A surface loop with small side chains and exposed backbone poses a chemical problem: a binder has little bulk to grip, and must compensate the polar groups it strips of water. The site on this target, a BTB domain-containing protein from Bilateria, centres on such a loop.

Target sequence: MNLMDSENRVVLNVGGIRHETYKATLKKIPATRLSRLTEALANYDPILNEYFFDRHPGVFAQVLNYYRTGKLHYPTDVCGPLFEEELEFWGLDSNQVEPCCWMTYTQVSVTTYK

Starting nanobody: QVQLVETGGGLVQAGGSLRLSCAASGSISNVDRMGWFRQAPGKEREFVATIFLSDDSAYYADSVKGRFTISRDNGKNMVYLQMHSLKPEDTAIYYCAAILERTSYGSDDEPYWGQGTQVTVSS

Folding the sequences together gives this model.
């Protein structure tokens, strides 16, 4: 086992779903909640050595994928306003949604809101 | 608002001991745990130890486990870090932190910090 590799990783528990990634991955998008994680934050659990967020895990899968790939996709199984609330929490800009998702995302976040 | 003041830093020979103190003033009703962090020159601030105010349970970084003990006064706003078997690698500015209770809606969870106290361990 490579102890250096385990020191380079971070565990994120979002809504009870555990995710593990490299710390460097979270630094790829600066000035965001995930890029500013530190063990001094209230949501760091020193018993489990993980960060807990009581947030939507389905949206978080796309959030984490954005850090991994540089591409932000809209998950069609959530409404637009919910998605926007989650992005705001993570410090991400909803206008970064990939062009392939623009028609669907714009429609559910704006026009279906009646 | 919480204000934190550290004392007890100084110069000590390798293998020696020091006891750091942190006095908290103000309301701690929303504080979940208190702890110690340290920052060596050119490095990021790193976790050292924490104590939960609810039950006095304590947790330590692997690098200090068995050498450092965190404790608090019963009913007082004082937290202590007893350091034994000090090594030159323990040289750093030590900061006291008061870490807030977690909220569901992601309110800003920034801790309160003290000013820091220098600990220097000479070989």

Numbering is sequential along each chain, not by antibody convention. Every structure and binding outcome here is computed, with nothing measured.

At the start, binder Arg33 in CDR1 hydrogen-bonds to the backbone of target Leu41 and Tyr44. The binder's framework covers target Glu39 and Ala40, its CDR2 meets Pro46 and Ile47, and its CDR3 lies against Ala40, Ala42 and Asn43. Each trial makes replacements in the template, the best design so far.

## Trial 1

If R102Y and D109R are made, would you expect a stronger or weaker binder?

Prediction: Neither; it is comparable, and the template stays.

In CDR3, Tyr102 keeps arginine's packing against target Asn43 and Phe52, but hydrogen-bonds to the target backbone at Asp54 instead of Ala42, possibly an even trade. Binder position 109 only grazes the target with either charge.

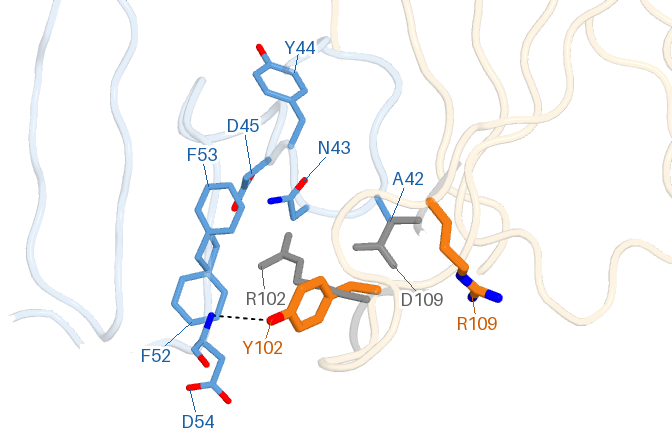
R102Y and D109R, with old side chains gray, new ones orange, and target residues including Ala42, Asn43, Phe52 and Asp54 blue. Only one of the repeated predictions is pictured each time, with dashes for its possible hydrogen bonds; the discussion ignores those that don't recur across predictions.

## Trial 2

Should R33V with P111I be avoided?

Prediction: Yes, binding drops.

In the template, binder Arg33 bonds to the target backbone and CDR3 Pro111 rests on target Ala40. The variant cannot be placed reliably. Valine's side chain donates no hydrogen bonds, a likely cost, though either replacement could be responsible.

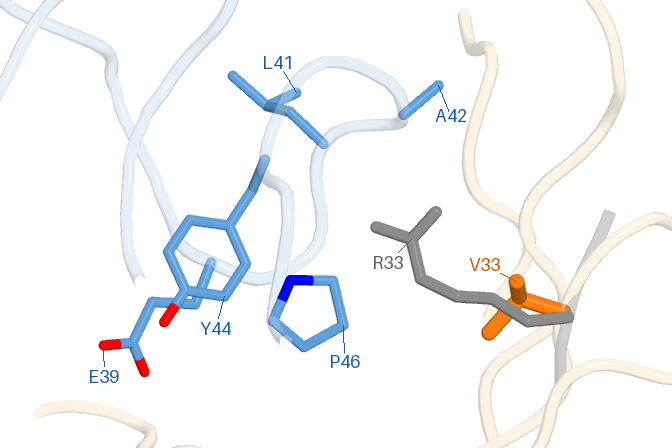
R33V, overlaid on the earlier pose, near target Glu39, Leu41 and Tyr44.

## Trial 3

Does the Y59E, G106I variant retain less affinity than the template?

Prediction: Yes, it retains less.

CDR2 Tyr59 lies against target Ile47, while CDR3 Gly106 skims target Arg33 and Phe89. The new pose is uncertain, but a carboxylate would suit isoleucine poorly, and added bulk at 106 may crowd the loop.

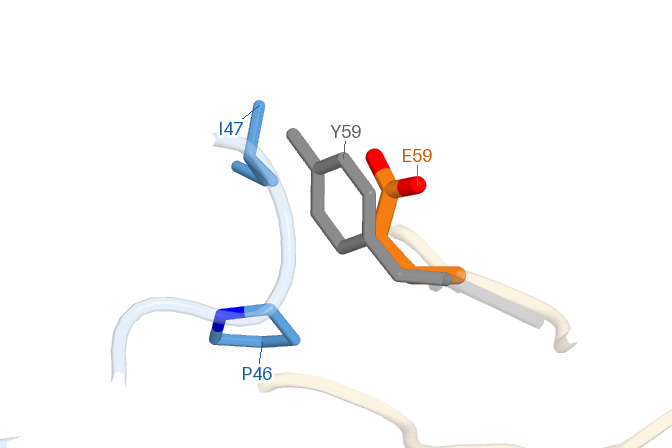
Y59E beside target Pro46 and Ile47.

## Trial 4

Compare the F52R, L100A, D109A variant with the template: which binds more tightly?

Prediction: The template does.

CDR2 Phe52 covers target Pro46, whereas CDR3 Leu100 and Asp109 only brush target Ala42. Putting a charge against proline's nonpolar ring may be the problem, but no dependable pose emerges to support this.

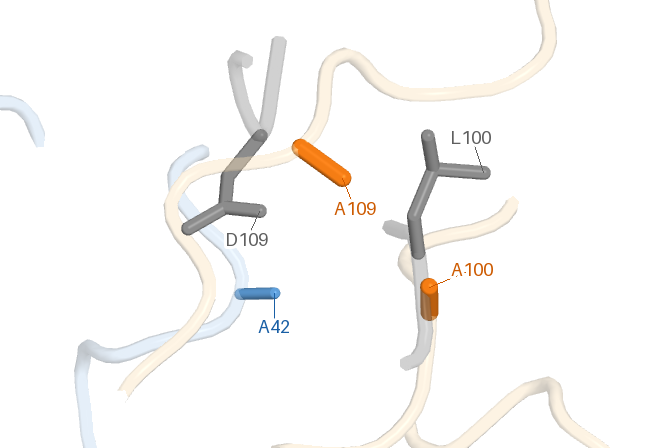
D109A and L100A near target Ala42.

## Trial 5

Should you expect F52V, G106S and E110D to leave binding intact, or change it?

Prediction: Change it, for the worse.

Valine may be too short to replace binder Phe52 on target Pro46. CDR3 Gly106 and Glu110 hardly meet the target but could shape their loop. With the variant's placement unresolved, the cause stays open.

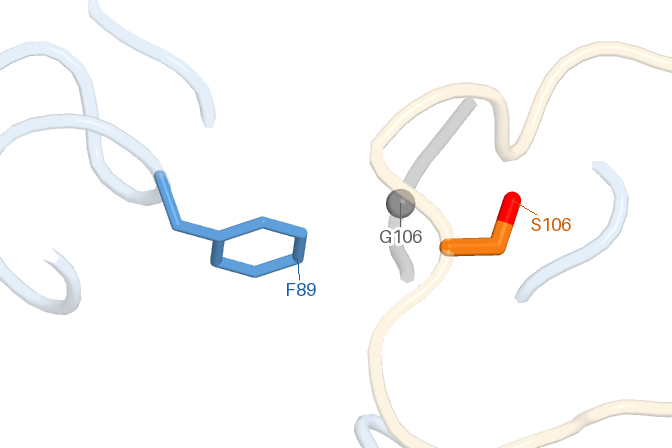
G106S near target Phe89.

## Trial 6

Do D56G and S107H undermine what the template already does well?

Prediction: No, they build on it, and both are carried forward.

In CDR3, Ser107 has no lasting contact, but His107 forms a backbone-to-backbone hydrogen bond with target Asn43. Binder Asp109 pairs likewise with target Ala42, which binder Ile99 releases, and binder Tyr105 and Asp108 reach target Asp54 and Leu41, respectively. Such main-chain pairing suggests a repositioned loop. CDR2 position 56 stays out of contact, though it may contribute.

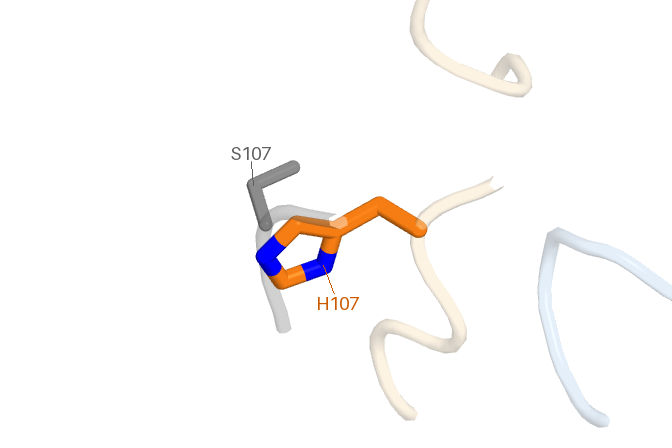
S107H, with the old binder overlaid on the new pose and no target residue near enough to draw.

## Trial 7

If E101G and T103P are made, is the result a stronger or weaker binder?

Prediction: Weaker.

In CDR3, Glu101 grazes target Ala42 and Thr103 has no steady partner, so contacts explain little. Glycine loosens a backbone and proline restricts it, which may disturb this loop; the variant finds no convincing pose.

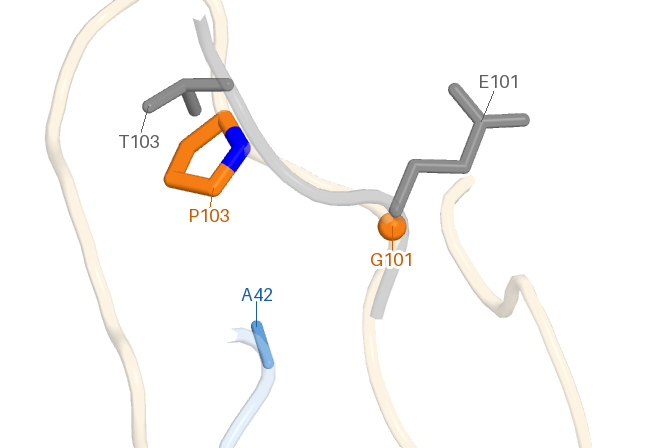
T103P and E101G near target Ala42.

## Trial 8

Should the combination of E101G, T103P and D109E be avoided on this template?

Prediction: Yes, binding drops.

Binder Asp109 bonds to target Ala42 through its backbone, which glutamate could also do. Yet the pose is again unreliable, and the longer acid does not rescue the other two replacements.

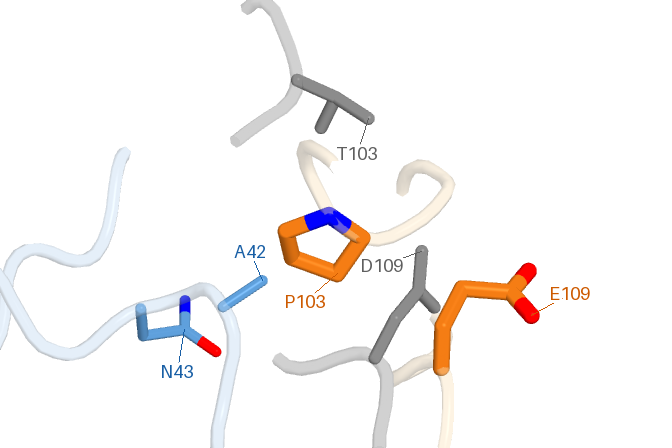
D109E and T103P near target Ala42 and Asn43.

## Trial 9

Does the V31I, E101G, T103P variant retain less affinity than the template?

Prediction: Yes, far less.

CDR1 Val31 makes no stable target contact, and the variant has no trustworthy pose. Only V31I separates this from trial 7, so the extra bulk seems harmful, perhaps by upsetting the binder's own loop packing.

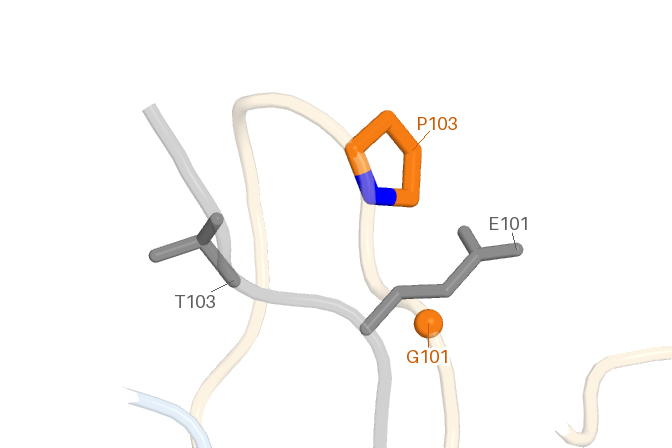
T103P and E101G, overlaid on the earlier pose, with no target residue near enough to draw.

## Trial 10

Which binds more tightly, the F52M, D109E variant or the template?

Prediction: The variant, which becomes the template.

Binder Met52 merely brushes target Pro46, where phenylalanine covers Pro46 and Ile47, and binder Thr50 and Tyr105 lose packing too. However, Glu109 keeps the backbone bond to target Ala42, and binder Arg33 gains one to the backbone of target Glu39. Flexible methionine may let the binder settle differently, but neither replacement is tested alone.

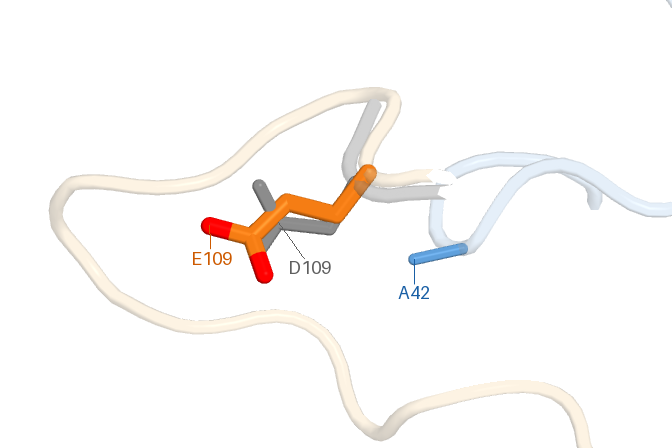
D109E beside target Ala42.

## Trial 11

Would T50S, Y59L and I99T leave binding intact, or change it?

Prediction: Change it, much for the worse.

In the template, CDR2 Thr50 skims target Pro46, Tyr59 covers target Pro46 and Ile47, and CDR3 Ile99 meets target Ala40. Each replacement shrinks a side chain facing nonpolar surface, plausibly thinning the packing, although the new pose is uncertain.

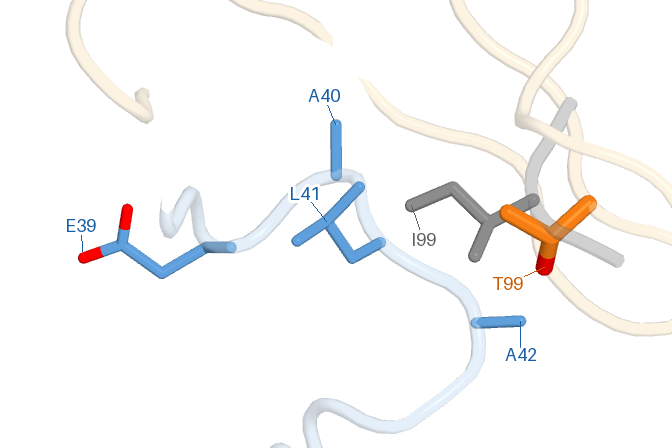
I99T, overlaid on the earlier pose, near target Ala40 and Ala42.

## Trial 12

Do V31I and T103P undermine the template's hold on the target?

Prediction: Yes, severely.

Neither binder position steadily touches the target before or after, so contacts do not explain the loss. Altered CDR1 or CDR3 shape is one possibility.

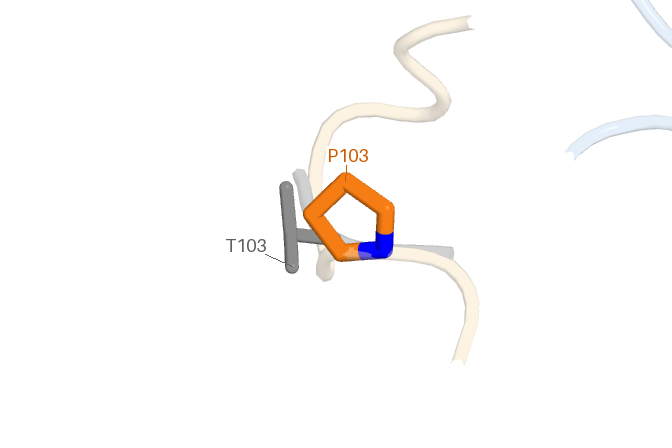
T103P, with no target residue near enough to draw.

## Trial 13

With R102P and D108L, would you call the binder stronger or weaker?

Prediction: Weaker.

In CDR3, Pro102 keeps arginine's contact with target Ala42 but not Asn43. Leu108 spreads over target Leu41, Ala42 and Asn43, giving up aspartate's salt bridge to target Arg33. Binder His107 and Glu109 also lose their backbone bonds. The added packing apparently cannot repay these polar losses.

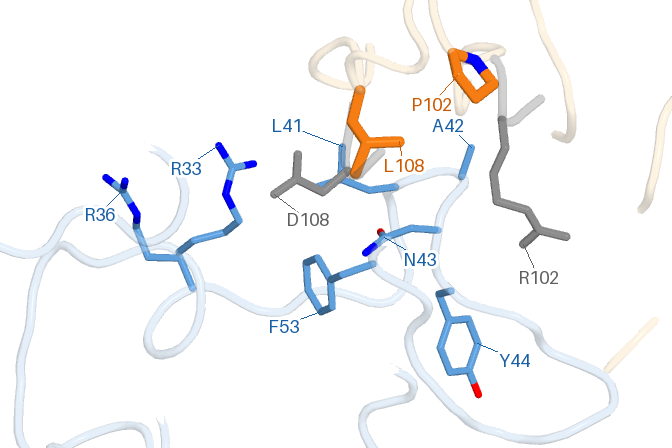
D108L and R102P near target Arg33, Leu41, Ala42 and Asn43.

## Trial 14

Should M52E with Y59L be avoided?

Prediction: Yes, binding drops sharply.

In CDR2, Glu52 loses methionine's light touch on target Pro46, while Leu59 reaches Pro46 but, unlike tyrosine, misses Ile47. Binder Arg33 also loses its bond to target Glu39. This nonpolar patch probably prefers a broad, uncharged cover.

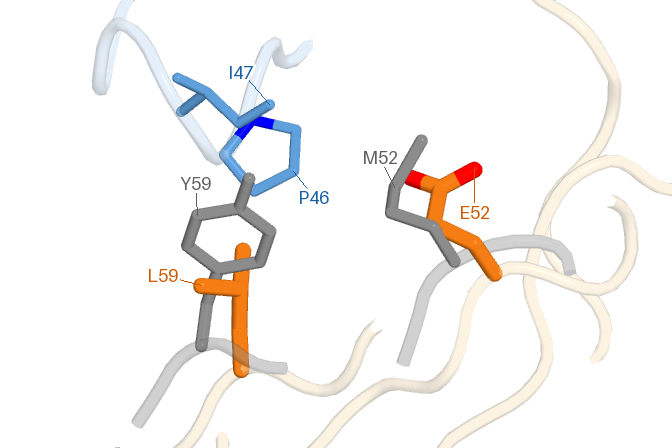
Y59L and M52E beside target Pro46 and Ile47.

## Trial 15

Does the Y59L, L100M variant retain less affinity than the template?

Prediction: Yes, much less.

CDR3 Leu100 only grazes target Ala42, so suspicion falls on removing binder Tyr59 from target Pro46 and Ile47. No reliable pose confirms this, and Y59L always comes with other replacements.

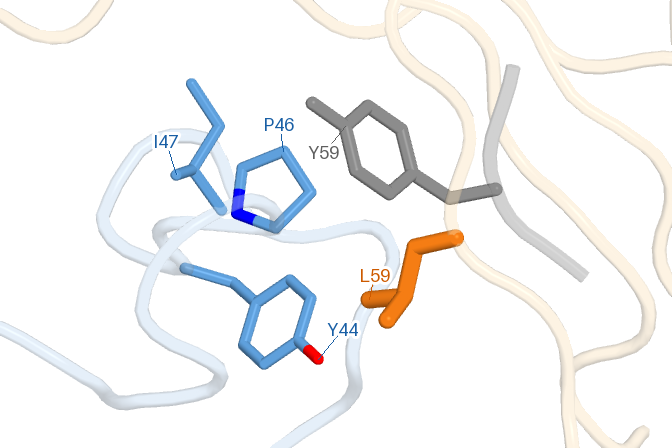
Y59L near target Tyr44, Pro46 and Ile47.

## Trial 16

Compare the D32Y, E101G, T103P variant with the template: which binds more tightly?

Prediction: The variant, and all three replacements join the template.

Unlike threonine, binder Pro103 nestles against target Tyr44 and Asp45. Binder Thr50 and Ile99 regain target Pro46 and Ala42, respectively, while binder Arg102 leaves target Asn43. Position 101 still skims Ala42, and CDR1 position 32 has no steady contact either way.

The same CDR3 pair loses in trials 7 to 9, so its value seems to depend on context, perhaps Tyr32, Met52 or both.

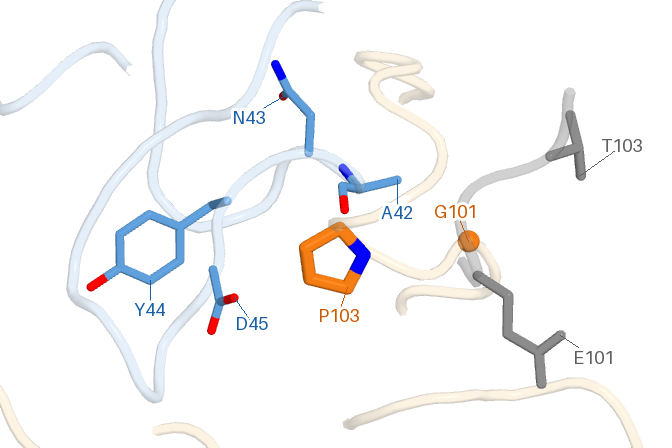
T103P and E101G near target Ala42, Tyr44 and Asp45, with the old binder overlaid on the new pose.

## Trial 17

Should you expect R33N and P103I to preserve binding, or change it?

Prediction: Change it, greatly for the worse.

Binder Arg33 bonds to the backbone of target Glu39, Leu41 and Tyr44, a span asparagine is probably too short to cover. Isoleucine also removes the proline ring facing target Tyr44 and Asp45. The variant's placement is unclear, and both losses may matter.

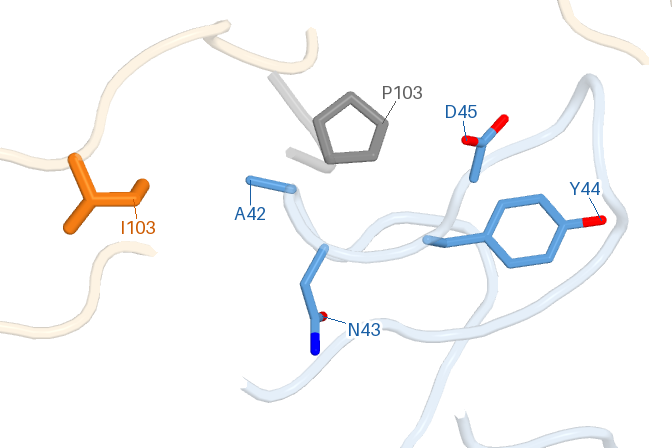
P103I, overlaid on the earlier pose, near target Tyr44 and Asp45.

## Trial 18

Do S57I and P103T undermine what the template does well?

Prediction: Yes, by a wide margin.

Restoring binder Thr103 removes the packing on target Tyr44 and Asp45, and a new bond from binder Tyr32 to that Tyr44 backbone apparently fails to compensate. CDR2 position 57 has no lasting contact either way, but could act indirectly.

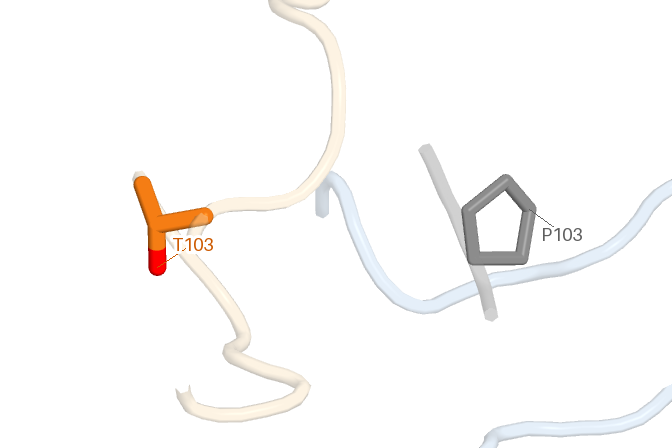
P103T, with the old binder overlaid on the new pose and no target residue near enough to draw.

## What the target wants

The best design comes from trial 16 and carries D32Y, F52M, D56G, E101G, T103P, S107H and D109E. It is predicted to bind far better than the start, with moderate confidence in its interface.

Final sequence: QVQLVETGGGLVQAGGSLRLSCAASGSISNVYRMGWFRQAPGKEREFVATIMLSDGSAYYADSVKGRFTISRDNGKNMVYLQMHSLKPEDTAIYYCAAILGRPSYGHDEEPYWGQGTQVTVSS

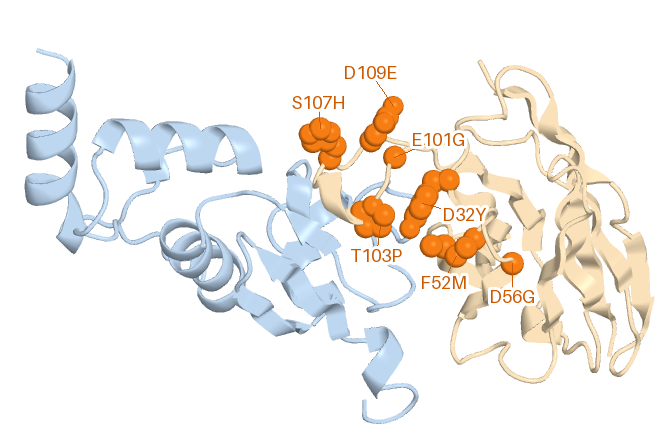
The final complex, with the target pale blue, the binder pale orange and side chains changed from the start as orange spheres.

The predictions favor a binder that satisfies the target loop's backbone: a long hydrogen-bond donor, arginine, at binder position 33, and main-chain pairing from positions 107 and 109 to target Asn43 and Ala42. They also favor an acid at 108, facing target Arg33.

Around these bonds they favor close packing: aromatic Tyr59 on target Pro46 and Ile47, nonpolar Ile99 on Ala40 and Ala42, and, in a suitable background, Pro103 on Tyr44 and Asp45. Binder Phe37, Phe47, Pro111 and Trp113 cover the target's Glu39 and Ala40, and binder Glu44 pairs with target Lys27, though no trial varies the framework.

Designs fare worse in the predictions when they shorten binder Arg33 or Tyr59, put charge at 52 or 59, enlarge Val31, or trade CDR3's polar bonds for hydrophobic contact. Because the replacements come in groups, these preferences remain inferences.